Engineer: The target is a histidine kinase dimerization/phospho-acceptor domain-containing protein from Alteromonas macleodii: MASTGQLAAGIAYEINNPIGFVSANLNTLEQYATHLIAICDGVQGQLEHFTDELTEQVDALFEFNHYDLLKDDITELIAESTDGLTRVKDIVENLKNFSLETTEGVQIVDICAVCHQLITLISAQYSLQHSPRPVKIMTRIKRTKRKILKRPRKQIAQYRVSRC

The starting minibinder is: NDKKKKKIKLFKIVLNQLEKILDLHDKVLDLMEELEELEEEGEDEEEIEEVKEKIKKIKKEMQAILSEAVSIDQPAISL

Backbone model:
């Protein structure tokens, strides 16, 4: 049986591999979308060189496919997906750091930040961030942060508390 | 529908896990205070090691709970 630190690090590693793969794919997808939009915008920019009949056909094609909405939606979807992956990556990194703590090190694990990130992520995902229970947990996290900050500096060094 | 019911159930499970983590964290903070007092007074090295072992045990439990909570929210890893 592996030590607890290596088991948790093993789990974090397994999560980071898919996150890295999806993140790379999102970056590639953003590049593809940018190129496709540039091609479509370029065609629209050449319409004055087309016959009136061809211009009408091209305009109808863009309108039928909702190009203006599609262009804006793709950009927003990629940004939202990237932000979501960044939040998950931060949670995984905090978990990894928690499991790698040593007795000699001043390795700092911010449990309050991890809990805050988890409840924020999950509550937003289910549109429940204003429900009584998540609010109570957030209040408790804030109280725990104040307790840590009141302790002697030696104890604070082990717990880096997130400012925002 | 079944997807919505499943999501609400998972949400409640994660909230339970977070509350347990905060309870365990309070215990760790109390033990760290006890450890500091023992080290300041130059008390028995055996007693100091007992408190350190208790802290390690609770941190391992918190880690296990956190790993489960993260797995529930990740489709690629959720079972």
């Amino acid at each position: 049986m592996a030590s607890t630190g290596q088991l948790a690090a093993g789990i974090a590693y397994e999560i980071n591999n898919p996150i890295g793969f999806v993140s790379a794919n999102l970056n590639t997808l953003e590049q593809y979308a940018t190129h496709l939009i540039a091609i479509c915008d370029g065609v629209q920019g050449q319409l004055e060189h087309f016959t009136d009949e061809l211009t009408e056909q091209v305009d109808a094609l863009f309108e039928f496919n909702h190009y203006d909405l599609l262009k804006d939606d793709i950009t927003e979807l990629i940004a939202e997906s990237t932000d979501g992956l960044t939040r998950v990556k931060d949670i995984v990194e905090n978990l990894k750091n928690f499991s790698l703590e040593t007795t000699e090190g001043v390795q700092i694990v911010d449990i309050c930040a991890v809990c805050h990130q988890l409840i924020t992520l999950i509550s937003a995902q289910y549109s429940l961030q204003h429900s009584p229970r998540p609010v109570k947990i957030m209040t408790r996290i804030k109280r725990t942060k104040r307790k840590i900050l009141k302790r002697p500096r030696k104890q604070i060094a082990q717990y880096r508390v997130s400012r925002c | 529908n079944d997807k919505k019911k499943k999501k609400i159930k998972l949400f409640k499970i994660v909230l339970n896990q977070l509350e347990k983590i905060l309870d365990l964290h309070d215990k760790v903070l109390d033990l760290m205070e006890e450890l500091e007092e023992l080290e300041e007074e130059g008390e028995d090295e055996e007693e100091i090691e007992e408190v350190k072992e208790k802290i390690k045990k609770i941190k391992k439990e918190m880690q296990a709970i956190l790993s489960e909570a993260v797995s529930i929210d990740q489709p690629a890893i959720s079972l």

Analyst: All structures and outcomes here are computed predictions, untested by experiment.

Engineer: Can the binder variant H25->Y/Q63->E out-bind the starting design?

Analyst: No, it is predicted to fall short, so the start remains the current lead. Binder H25 rests against target I111 and Y159, and binder Q63 against target T4 and F98. The variant cannot be placed reliably. A larger ring or a negative charge may suit these mostly nonpolar neighbors poorly, but neither change is isolated.

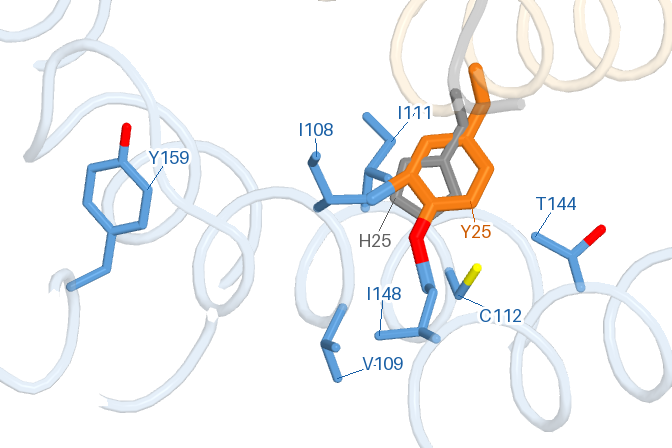
H25->Y, with the old side chain gray, the new one orange, and target residues including I111 and Y159 blue. Only one of the repeated predictions is pictured each time, with dashes for its possible hydrogen bonds; a bond that most other predictions lack is treated as absent in the text.

Engineer: For binding, is F11->H/E19->A/D26->N an upgrade or a downgrade?

Analyst: A large predicted downgrade. Binder F11 nestles among target I122, S123, Y126, L128 and P134, while binder E19 and D26 form salt bridges with target R133 and R140, respectively. No dependable pose emerges. Making the ring more polar while removing both charges plausibly costs hydrophobic packing and electrostatic attraction together.

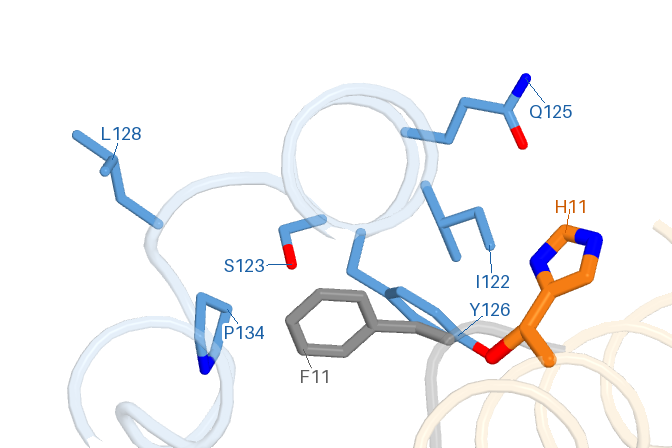
F11->H beside target I122, Y126, L128 and P134.

Engineer: My colleague thinks Q63->S/Q74->Y binds more poorly than the current lead. Is that true?

Analyst: No, predicted binding is comparable, and the lead stands. Binder S63 keeps target F98 and trades T4 for a hydrogen bond to S99. Binder Q74 only grazes the target, whereas Y74 meets its L121. Binder D73 loses target I122, so gains and losses may cancel.

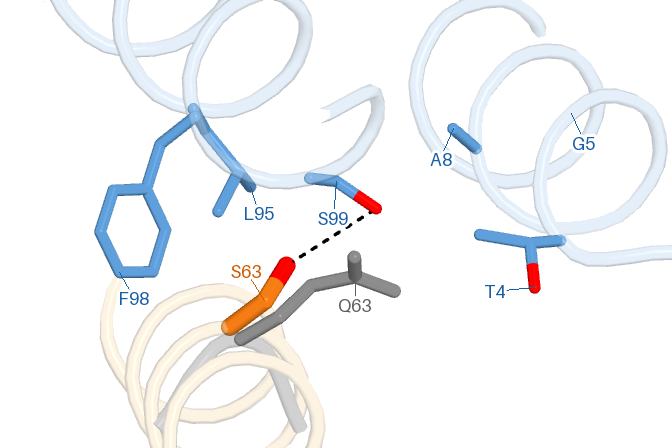
Q63->S with target T4, F98 and S99.

Engineer: Would you estimate that V70->K/I77->R improves, impairs or maintains binding?

Analyst: It likely impairs it, by the prediction. On the binder's second helix, V70 brushes target I15, I91, V92 and L118, while binder I77 has no lasting contact. The variant's placement is uncertain. Lysine's charge may be unwelcome among those aliphatic side chains, though the arginine could contribute.

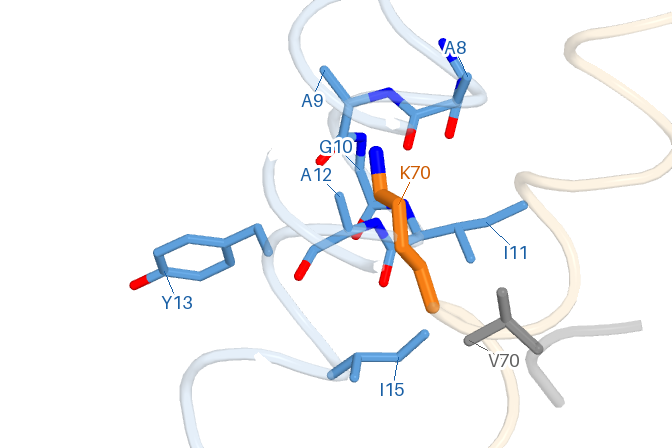
V70->K, laid onto the earlier design's pose, near target A8, I11 and I15.

Engineer: I'm curious whether I8->K leaves the target bound more firmly.

Analyst: No, just as firmly in the model, so it is not kept. Neither residue at this first-helix position touches the target consistently, which probably explains the tolerance.

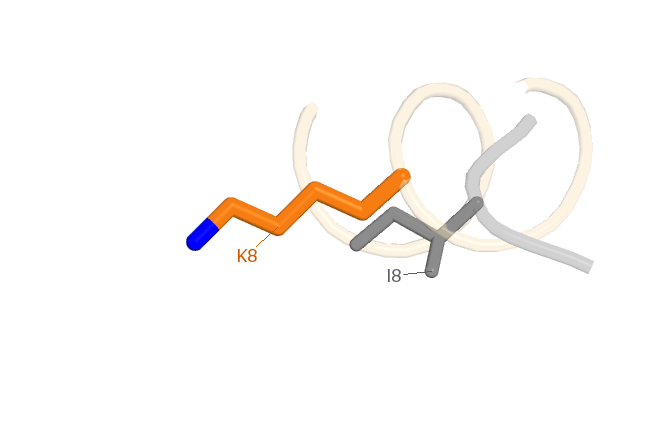
I8->K, with no target residue close enough to draw.

Engineer: True or false: relative to the current lead, L29->E/I77->V would favor binding.

Analyst: False; it is predicted to disfavor binding heavily. Binder L29 lies against target I148 and makes a backbone hydrogen bond with target R151. The variant finds no convincing pose. Putting a carboxylate against isoleucine is the likelier problem, since binder I77 lacks a steady partner, but the two changes are not separated.

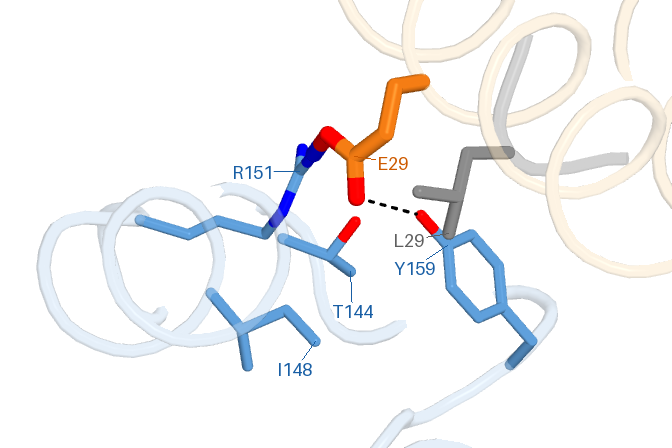
L29->E near target T144, I148 and R151.

Engineer: Can L18->I out-bind the current lead?

Analyst: Yes, it is predicted to, and it becomes the current lead. Both side chains sit on the first helix against target C115, L118 and I119. Isoleucine branches closer to the backbone and may fit this hydrophobic patch better, but the unchanged contacts do not explain the gain.

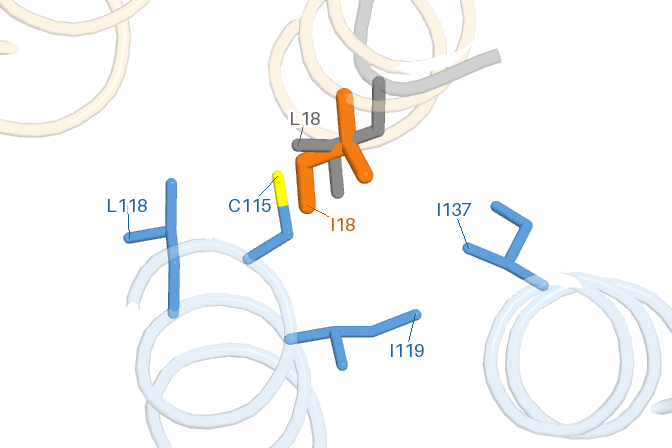
L18->I with target C115, L118 and I119.

Engineer: Is L15->W an upgrade or a downgrade?

Analyst: A steep downgrade in predicted binding. Binder L15 fits among target I119, R133, P134 and I137. With tryptophan there is no trustworthy pose, suggesting that its double ring is too bulky for this space.

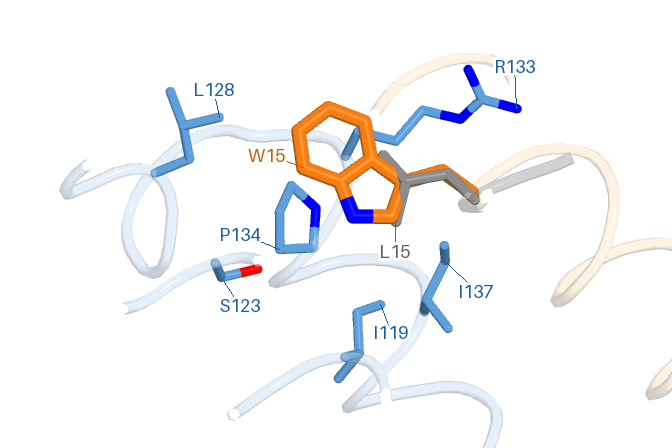
L15->W among target I119, R133, P134 and I137.

Engineer: My colleague expects V14->R to weaken binding. Do you agree?

Analyst: No, computed binding is comparable, and valine stays. Either residue contacts target I122, arginine perhaps through the nonpolar stretch of its side chain. Binder D73 loses its own contact with that isoleucine, at no evident cost.

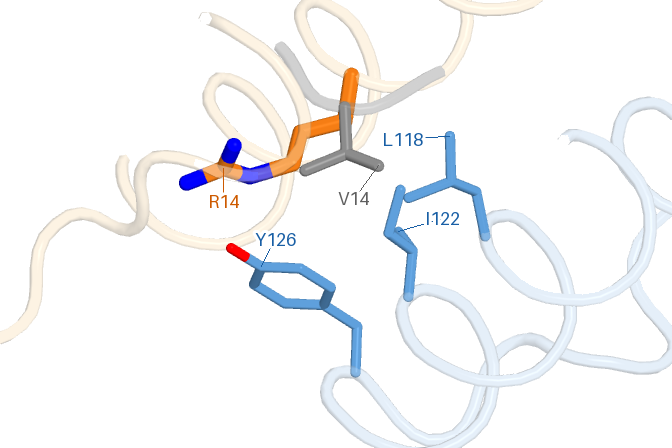
V14->R beside target L118, I122 and Y126.

Engineer: Does L22->E/L29->I improve, impair or maintain binding?

Analyst: It is expected to impair it severely. Binder L22 leans on target R140 and I141, and binder L29 on target I108 and I148. The variant has no reliable arrangement. Glutamate might pair with the arginine, but would give up hydrophobic packing. That seems the harsher change, although position 29 may specifically need leucine's shape.

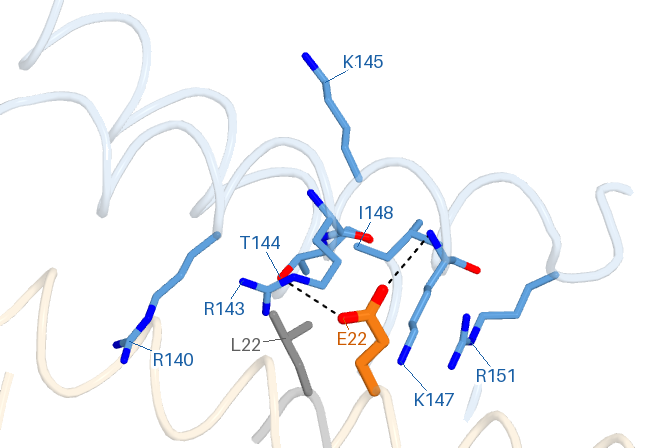
L22->E near target R140, T144 and K147.

Engineer: I wonder whether F11->Y/H25->A holds the target more firmly than the current lead does.

Analyst: Yes, more firmly in the prediction, and both changes carry forward. Binder Y11 keeps most of the ring's neighbors, loses target P134 and adds a hydrogen bond to target S123. Binder H25 presses on target I108 and I111, whereas A25 only skims I108 and T144. The pose shifts: binder V28, L29 and M32 gain target I108, K147 and R151, respectively, while binder L15 loses target P134. The hydroxyl, the room left by alanine, or both could be responsible.

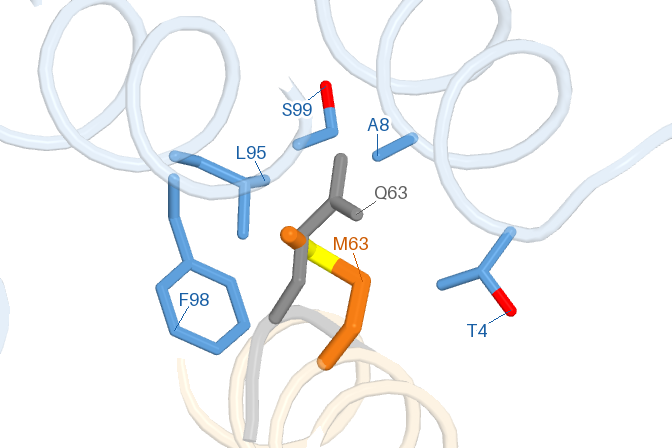
Q63->M, a separate change to the preceding lead, with target T4, A8, L95, F98 and S99.

Engineer: True or false: Q63->M would favor binding relative to that preceding lead, which carries only L18->I.

Analyst: False; predicted binding is about the same. This variant comes just before F11->Y/H25->A and is not kept. Binder Q63 touches target L95 and F98; methionine adds T4, A8 and S99, and binder S67 reaches target I11. The contacts do not explain why this brings no benefit.

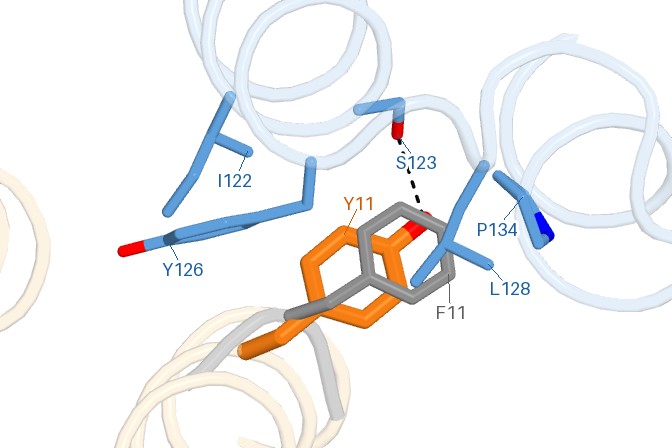
F11->Y beside target I122, S123, Y126 and L128.

Engineer: Can E33->Q/K60->S out-bind the current lead, now F11->Y/L18->I/H25->A?

Analyst: No, it ties in the model and is dropped. Binder E33 scarcely reaches target R151 in this pose, and glutamine does likewise. Binder K60 touches target L100, a contact serine loses, apparently with little consequence.

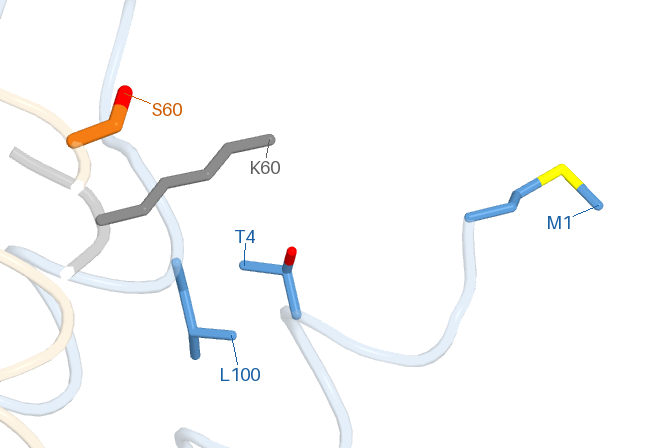
K60->S near target M1, T4 and L100.

Engineer: Is K59->I/Q63->K/D73->T an upgrade or a downgrade?

Analyst: A predicted upgrade, and the new current lead. Binder K59 hydrogen-bonds to the backbone of target E104; isoleucine instead lies against target E104, Q107 and I108. Binder Q63 has only marginal contacts, whereas K63 reaches target T4, F98 and I111 and hydrogen-bonds to Q107. Binder T73 keeps target I122 and adds L118. Binder I55 and Q74 also gain target E104 and I15, respectively. The second helix seems better seated, though no single change can claim the credit.

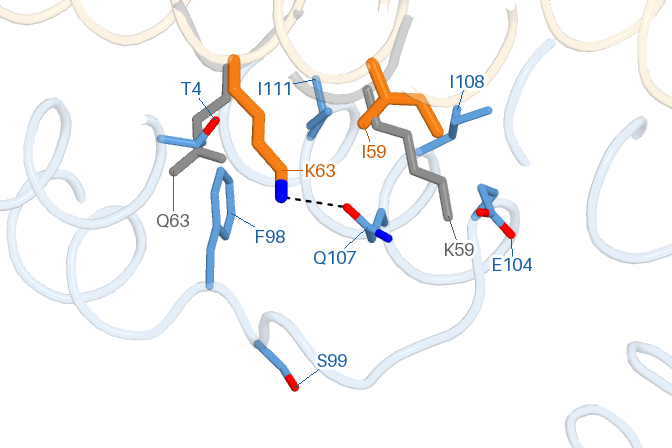
K59->I/Q63->K with target F98, E104, Q107, I108 and I111.

Engineer: My colleague suspects I59->D/S71->F binds more poorly. Is that so?

Analyst: Yes, the prediction agrees, so neither change stays. Binder D59 gives up isoleucine's packing and merely brushes target Q107 and I111. Binder F71 meets target I11, which serine only grazes, but binder K63 loses target T4, I111 and its hydrogen bond to Q107. A short, charged aspartate may unsettle this patch, or the new ring may displace the helix.

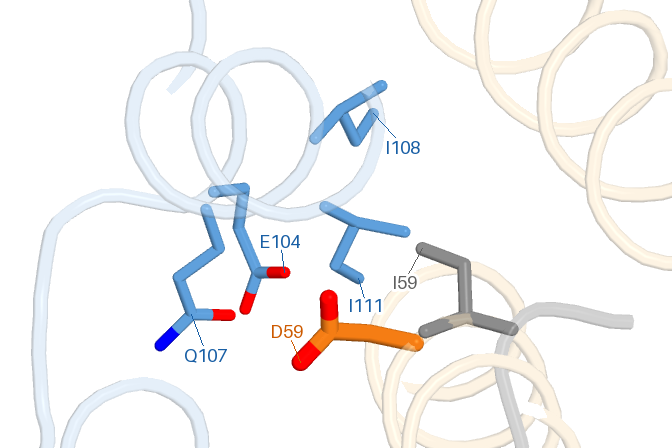
I59->D beside target E104, Q107, I108 and I111.

Engineer: Which design is best overall?

Analyst: The one carrying F11->Y/L18->I/H25->A/K59->I/Q63->K/D73->T, predicted to bind far better than the start, with a confidently modelled interface: NDKKKKKIKLYKIVLNQIEKILDLADKVLDLMEELEELEEEGEDEEEIEEVKEKIKKIIKEMKAILSEAVSITQPAISL

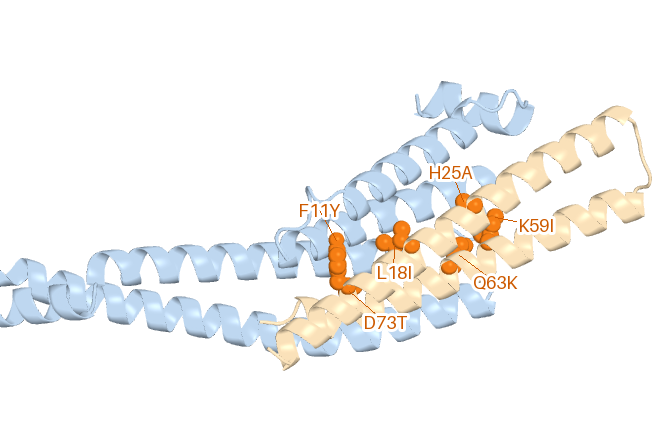
The final complex, with the target pale blue, the binder pale orange and the changed side chains as orange spheres.

Engineer: What does this target want from a binder?

Analyst: The predictions favor a hydrophobic stripe along the binder's first helix: an aromatic ring at 11, leucine at 15, 22 and 29, and isoleucine at 18, the only improvement isolated to one change. Tyrosine at 11 is favored together with a small alanine at 25. Beside the stripe, acidic residues meet the target's arginines: binder E19 pairs with target R133, binder D23 and D26 with target R140, and binder E36 with target R151.

On the second helix, binder M62, L66 and V70 cover nonpolar target surface, and I59, K63 and T73 are favored as a set. Positions 8, 14, 33 and 60 tolerate the changes tried.

The predictions argue against tryptophan at 15. Less certainly, because these changes come in combinations, they also argue against charge at 22, 29 or 70, aspartate at 59, tyrosine at 25 with glutamate at 63, and histidine at 11 with loss of the acids at 19 and 26.